Client: What is the target, and where is the site?

Consultant: It is a chemoreceptor zinc-binding domain-containing protein from Sulfuricurvum, possibly just one domain of it. The site spans two helical stretches and the loop between them. All structures and binding effects here are computed, not measured.

Client: The target sequence is: MNDIIRDAHSRFTEISRLLQAEAGGEQSYFVHLSEATQNAYVVMNEGMCENTTVCHECAAHRDFLQSMIGIVEDLASGAPLSAAYQTALESYRRKVGEILTKIEGAIASM

The starting nanobody is: QVQLVESGGGLVQAEGSLRLSCLVSGDTLNAEWQGWYRQAPGKQREFVARIFSDGATVYADSVRGRFTISKDNSKKTLYLQMGSLQPEDTAVYYCRLLSGRSYWGQGTQVTVSS

In silico complex, binder last:
């Protein structure tokens, strides 16, 4: 239980740093973001959603991550960083902040 | 469950045209992201085109101006109209749909000869 929550914190912290630092839109950054997103999805889907009540909206967060996998895979596969992708990435940044707030609250209560 | 079936591939000469179709079974044509990827032998799968739920489109730079993505909700079909085809467009083309999960078709071969 606690290891799952701390692992989730680490994964979303990594994503947060990537999203804050990414300014140039290089394909290598999107490959790294894609890997981080897939790893966070696994932790959410197989760990957090199955084994904890830390996130009451866990299915919604998991579904959001799955949609982000697709968007980031497009970018990692050569899609240009259009306005629609920029909007999606901004929503991703905001959602990661929300998820981290919930996880950090759960950690503080441990 | 969702299934995607591509059709319309084949052999065509350079500067020719093809229209690919992707028939979507299941209730997913309202999907957030629908698009086409391709994979040439020995290369990684690459993005070709995406259409969003509001109708906005995005194209890879290598195909912009030559390819057009569209959808017909009444026929549950996603299209890729390919014009001015070049040998480097030779690949297996896959349609993809994202609706809660990622769904892929089996692919259709496009071969452009000189």
């Amino acid at each position: 239980m606690n290891d799952i929550i701390r692992d989730a914190h680490s994964r979303f912290t990594e994503i947060s740093r990537l999203l804050q630092a990414e300014a140039g839109g290089e394909q290598s950054y999107f490959v790294h973001l894609s890997e981080a997103t897939q790893n966070a999805y696994v932790v959410m889907n197989e760990g957090m959603c199955e084994n904890t009540t830390v996130c009451h909206e866990c299915a919604a967060h998991r579904d959001f991550l799955q949609s982000m996998i697709g968007i980031v895979e497009d970018l990692a596969s050569g899609a240009p960083l259009s306005a629609a992708y920029q909007t999606a990435l901004e929503s991703y940044r905001r959602k990661v902040g929300e998820i981290l707030t919930k996880i950090e609250g759960a950690i503080a209560s441990m | 469950q969702v299934q995607l079936v591509e059709s319309g591939g084949g052999l065509v000469q350079a500067e020719g045209s093809l229209r690919l179709s992707c028939l979507v079974s299941g209730d997913t044509l309202n999907a957030e992201w629908q698009g086409w990827y391709r994979q040439a032998p020995g290369k990684q799968r690459e993005f070709v085109a995406r259409i969003f739920s509001d109708g906005a489109t995005v194209y890879a730079d290598s195909v912009r101006g030559r390819f057009t993505i569209s959808k017909d909700n009444s026929k549950k079909t996603l299209y890729l109209q390919m014009g001015s085809l070049q040998p480097e467009d030779t690949a297996v083309y896959y349609c993809r749909l994202l609706s809660g999960r990622s769904y892929w078709g089996q692919g259709t071969q496009v071969t452009v000869s000189s």

How do they meet?

Consultant: Numbering is sequential along each chain, with no antibody scheme. The binder's Arg50 and Arg96 form salt bridges with the target's Asp74 and Glu73, respectively. Framework residues Tyr37 and Phe47 meet the target from Asp74 to Ala79, while CDR2's Phe52 and Val58 lie against target Tyr85 and its neighbours. This design is the first template, the best so far against which each candidate is compared.

Client: What does E32D/W33M do in CDR1? Glu32 grazes target Ser67, and Trp33 rests on target Ile71.

Consultant: Predicted affinity is about the same, so the template stays. Asp32 has no steady contact, and Met33 still covers Ile71, suggesting that a flexible hydrophobic side chain can serve there. Binder Tyr37 loses its packing on Ser77 and its hydrogen bond to the Asp74 backbone.

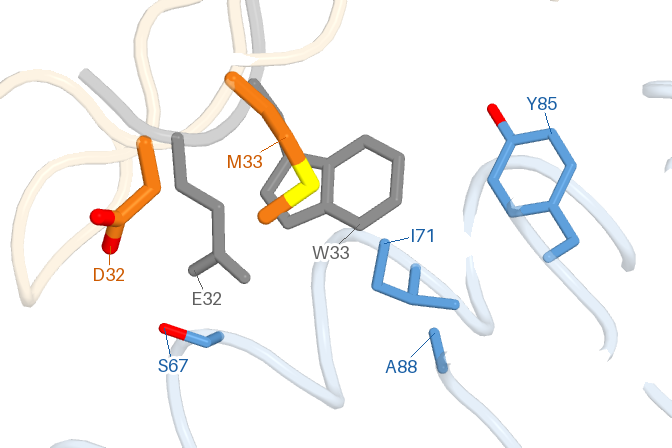
E32D/W33M near target Ser67, Ile71, Tyr85 and Ala88, with old side chains gray, new ones orange and target residues blue. In every panel, a dashed line is a polar contact in that particular model; some don't hold up in repeat predictions, and the text doesn't count them.

Client: And L98N? This CDR3 leucine lies against target Gly70.

Consultant: The modelled interaction gets much weaker, with no reliable pose. Glycine leaves an exposed patch of helix that leucine can cover, and polar asparagine is probably a poor substitute.

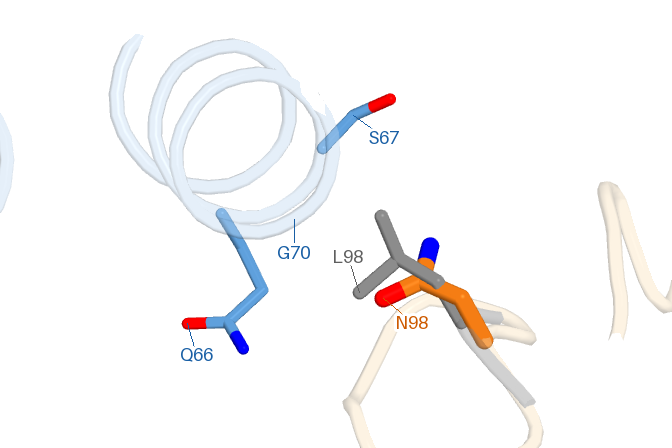
L98N beside target Gln66, Ser67 and Gly70.

Client: What about R96E/L98R, changing the residues that meet target Glu73 and Gly70?

Consultant: It is predicted to impair binding severely, and no convincing complex emerges. Glu96 would face a like charge, and Arg98 would put a charge where leucine packed. Either could be responsible.

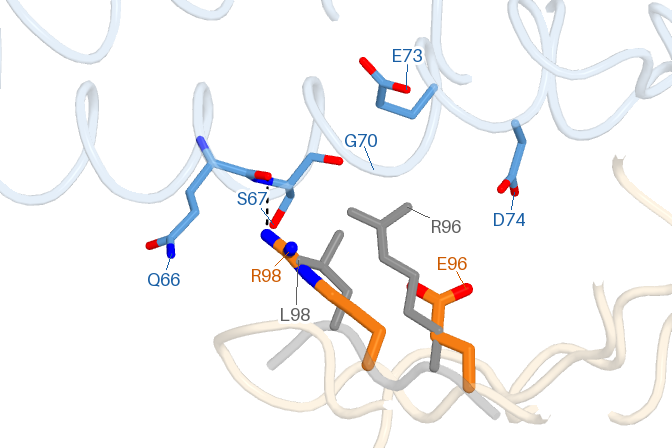
R96E/L98R with target Gln66, Gly70, Glu73 and Asp74.

Client: R50G removes the CDR2 side chain paired with target Asp74. What follows?

Consultant: Predicted affinity is far lower, and the binder's placement becomes uncertain. Glycine offers neither charge nor bulk, so it presumably leaves Asp74 without its charged partner.

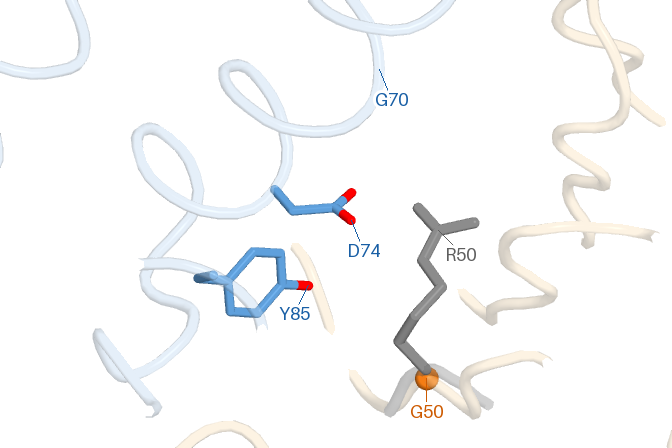
R50G near target Gly70, Asp74 and Tyr85.

Client: Suppose R50Y puts a ring opposite Asp74 instead?

Consultant: The modelled interaction again gets much weaker, without a dependable pose. Tyrosine has bulk and a hydroxyl but no positive charge, so filling the space seems insufficient.

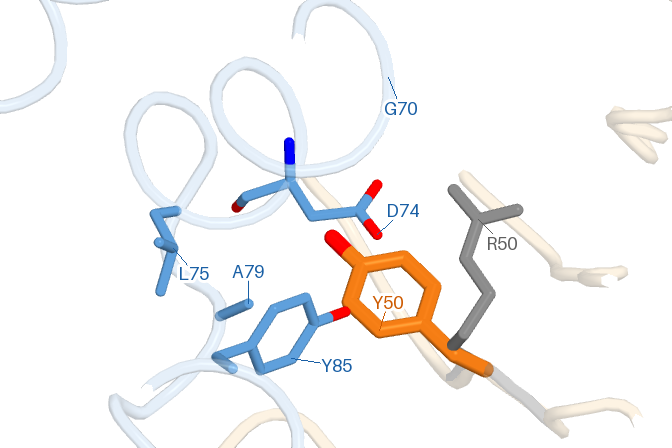
R50Y overlaid on the template's pose, near target Gly70, Asp74, Leu75 and Tyr85.

Client: How does S99A fare? Ser99 is in CDR3 and has no steady target contact.

Consultant: It is predicted to improve binding, and this candidate becomes the template. Ala99 makes no steady contact either. Binder Phe52 takes over from Trp33 on target Ile71, while Tyr37 loses its Ser77 packing and its bond to the Asp74 backbone. An indirect effect on loop shape is possible, but the contacts don't establish the cause.

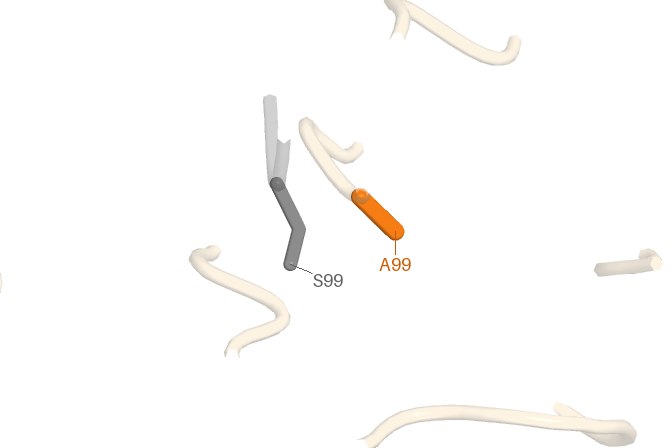
S99A, with no target residue close enough to draw.

Client: What of R50K/Y59W in CDR2? Arg50 pairs with target Asp74, and Tyr59 brushes target Pro80.

Consultant: Predicted affinity is much lower, with no trustworthy pose. Lysine keeps the charge but lacks arginine's broad hydrogen-bonding head, and tryptophan adds bulk. Their effects can't be separated here.

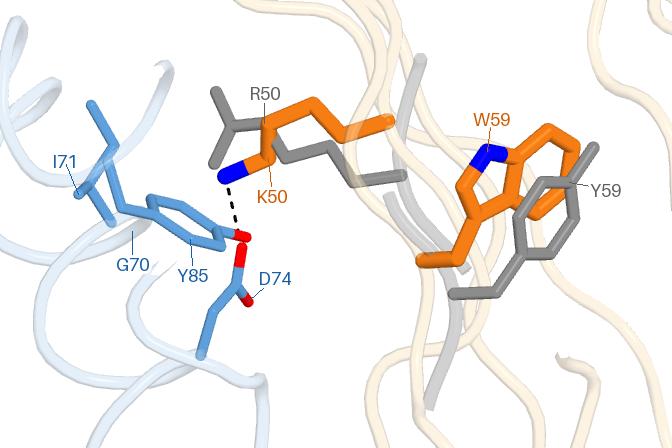
R50K/Y59W with target Gly70, Ile71, Asp74 and Tyr85.

Client: And A31I, at a CDR1 position with no lasting hold on the target?

Consultant: The modelled interaction gets weaker. Ile31 stays off the target, though binder Glu32 gains a hydrogen bond to Ser67, Trp33 packs against Gly70, and Arg50 bonds to the Gly70 backbone. Those gains don't explain the decline.

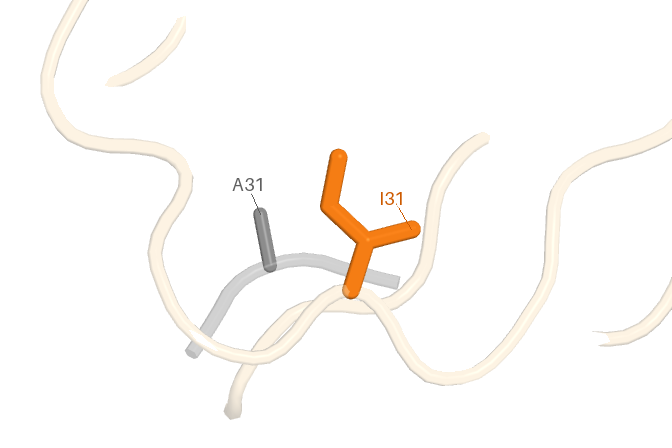
A31I, with no target residue within drawing range.

Client: R50Y/S102E replaces the partner of target Asp74 and a CDR3 serine that skims target Gln66. What happens?

Consultant: The pair is predicted to impair binding heavily, leaving no credible pose. R50Y did that alone on the earlier template, so this says little about Glu102.

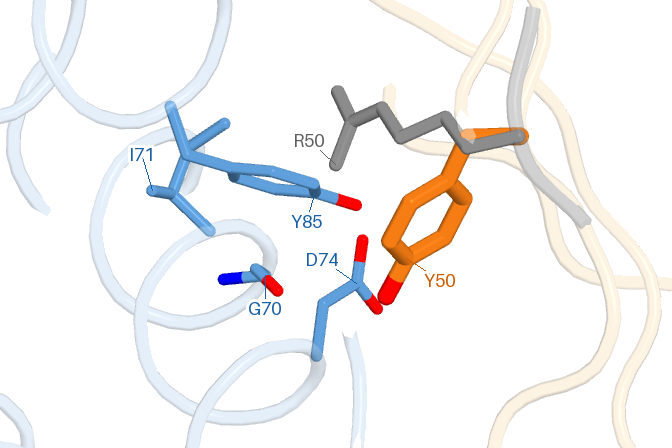
R50Y from this candidate, overlaid on the template's pose near target Gly70, Ile71, Asp74 and Tyr85.

Client: How about R50G/F52Y? Besides Arg50's bridge to Asp74, this involves Phe52, which covers target Ile71, Ala84 and Tyr85.

Consultant: Predicted affinity is far lower, and the complex is not reliably placed. Losing the arginine is probably enough, so the added hydroxyl at 52 can't be judged.

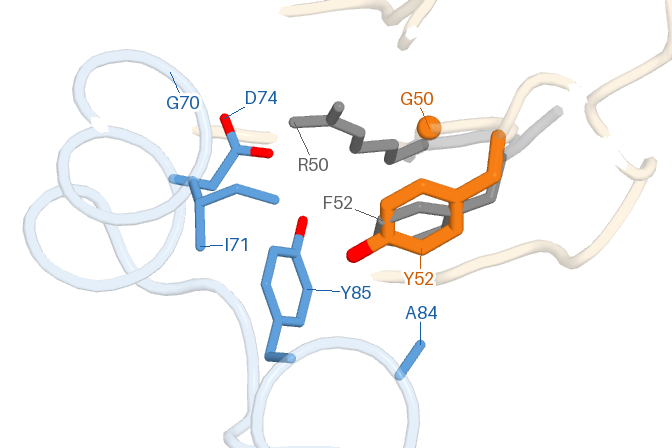
R50G/F52Y overlaid on the template's pose, near target Ile71, Asp74, Ala84 and Tyr85.

Client: What does R96Y do on its own, at the residue bridging to target Glu73?

Consultant: The modelled interaction gets much weaker. Tyr96 only grazes Gly70, and the salt bridge is gone. Binder Trp33 gains packing on Ser67 and Ile71 and Tyr37 regains its bond to the Asp74 backbone, while Val58 loses a contact with Ser82. The new contacts apparently cannot replace the charge pair.

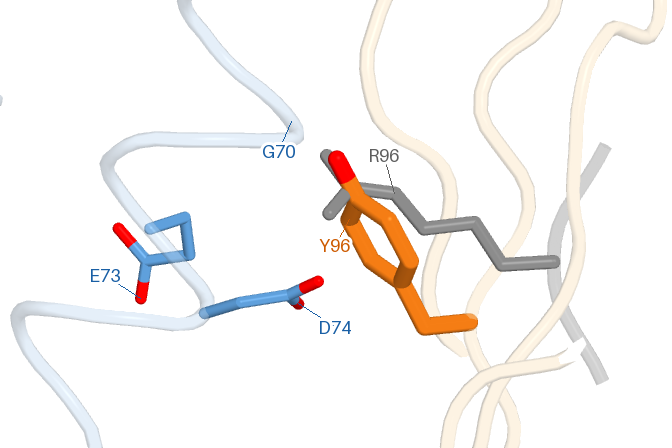
R96Y beside target Gly70, Glu73 and Asp74.

Client: And R50K/Y59F, again at the residues facing target Asp74 and Pro80?

Consultant: Predicted affinity is much lower, even though Lys50 keeps the salt bridge and Phe59 still brushes Pro80. Binder Phe47 loses its packing and backbone hydrogen bond with Ser77, while Glu32 bonds to Ser67 and Trp33 meets Gly70. Arginine's shape may matter as well as its charge, but both lysine candidates also change Tyr59, so that is uncertain.

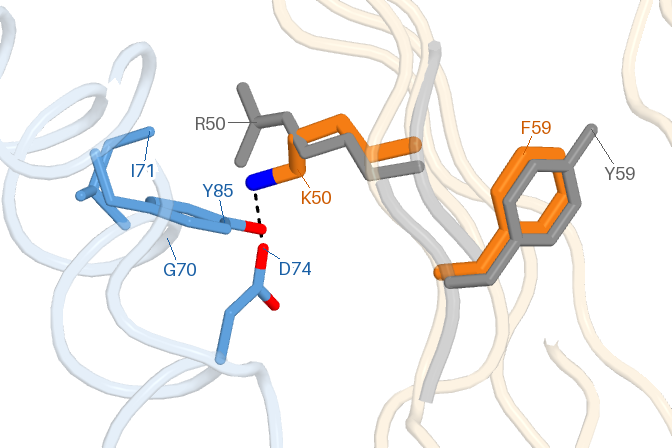
R50K/Y59F with target Gly70, Ile71, Asp74 and Tyr85.

Client: What comes of A56V/R101K? Ala56 in CDR2 has no steady contact, and Arg101 in CDR3 now only skims target Gln66.

Consultant: The modelled interaction gets stronger, and both mutations join S99A in the template. Val56 lightly touches target Ala84, and Lys101 still skims Gln66. Valine may add a little hydrophobic cover, but these faint contacts explain little, and neither mutation can be credited alone.

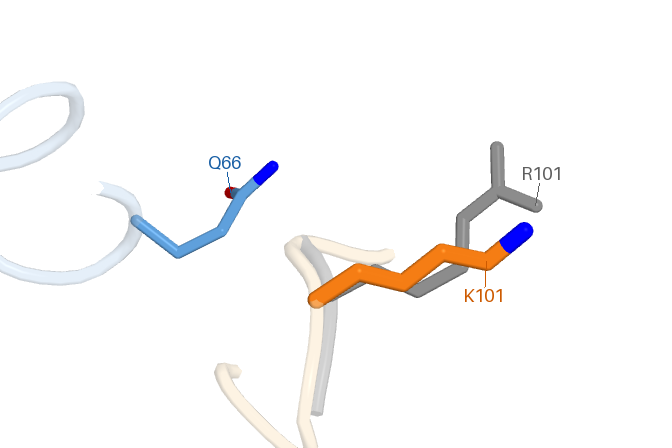
R101K from this candidate, beside target Gln66.

Client: What about Q34A? This CDR1 glutamine just reaches target Gly70.

Consultant: It is predicted to impair binding, so Gln34 stays. Alanine has no steady contact. The lost touch is faint, so glutamine may also support neighbouring binder side chains.

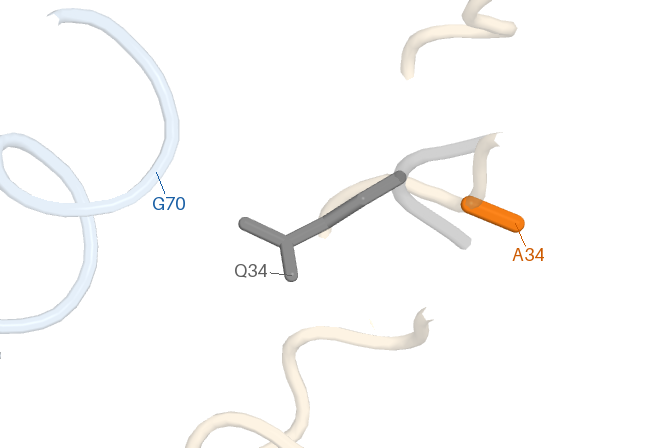
Q34A near target Gly70.

Client: R50L/F52S changes the partner of target Asp74 and the ring over Ile71, Ala84 and Tyr85. How does it do?

Consultant: Predicted affinity is far lower, with no settled pose. Leucine cannot pair with aspartate, and serine offers little hydrophobic surface. Both losses could contribute.

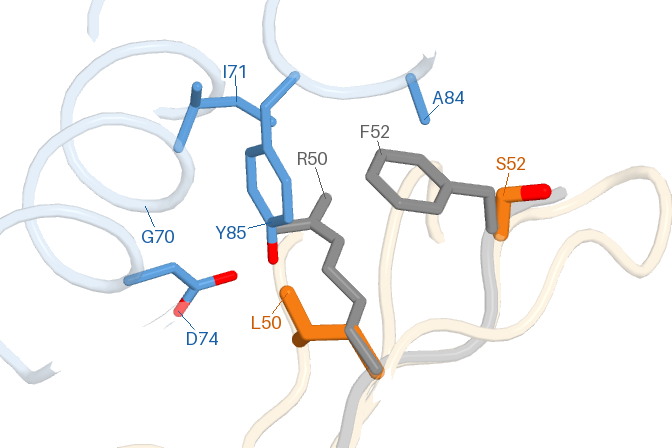
R50L/F52S overlaid on the template's pose, near target Ile71, Asp74, Ala84 and Tyr85.

Client: And S102H, where the serine makes only glancing contact with target Gln66?

Consultant: Predicted affinity is higher, and the mutation is kept. His102 hydrogen-bonds to the Gln66 backbone. Its longer side chain probably reaches a partner that serine could not.

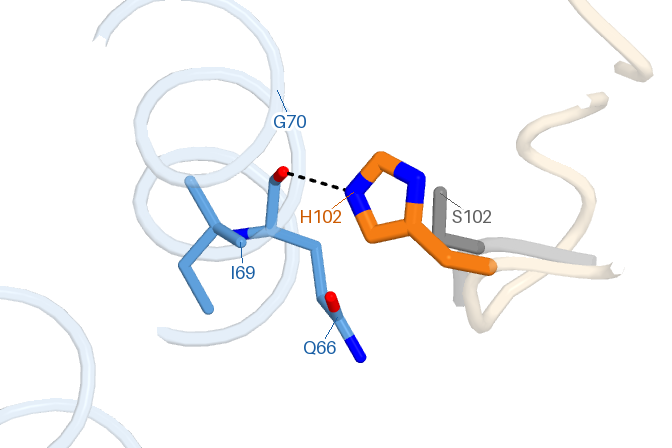
S102H with target Gln66, Ile69 and Gly70.

Client: Which design is best overall?

Consultant: The one carrying A56V/S99A/R101K/S102H. Its predicted affinity is far higher than the starting design's, and its interface is modelled with confidence.

Its sequence is: QVQLVESGGGLVQAEGSLRLSCLVSGDTLNAEWQGWYRQAPGKQREFVARIFSDGVTVYADSVRGRFTISKDNSKKTLYLQMGSLQPEDTAVYYCRLLAGKHYWGQGTQVTVSS

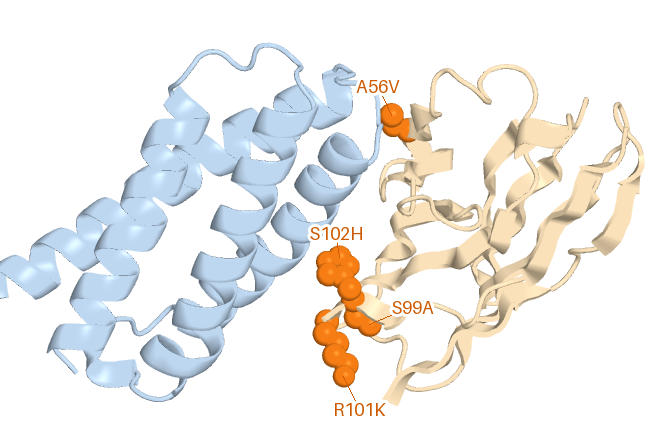
The whole final complex, target pale blue and binder pale orange, with side chains that differ from the start as orange spheres.

Client: So what does this target want from a binder?

Consultant: The predictions favor arginines at binder positions 50 and 96, paired with target Asp74 and Glu73. Around them, they favor a hydrophobic Leu98, which ends up against Gln66 and Ser67, and His102 bonding to the Gln66 backbone.

The best design also keeps Tyr37 hydrogen-bonded to Asp74, Phe47 along Asp74 and Ser77 to Ala79, Phe52 over Ile71, Ala84 and Tyr85, and Val58 against Pro80, Ser82 and Tyr85. These aromatic and hydrophobic residues carry much of the packing, though none is varied alone. Ala99 and the Val56/Lys101 pair are favored for less clear reasons.

The predictions argue against a polar residue at 98, isoleucine at 31, alanine at 34 and, above all, replacing either of those two arginines.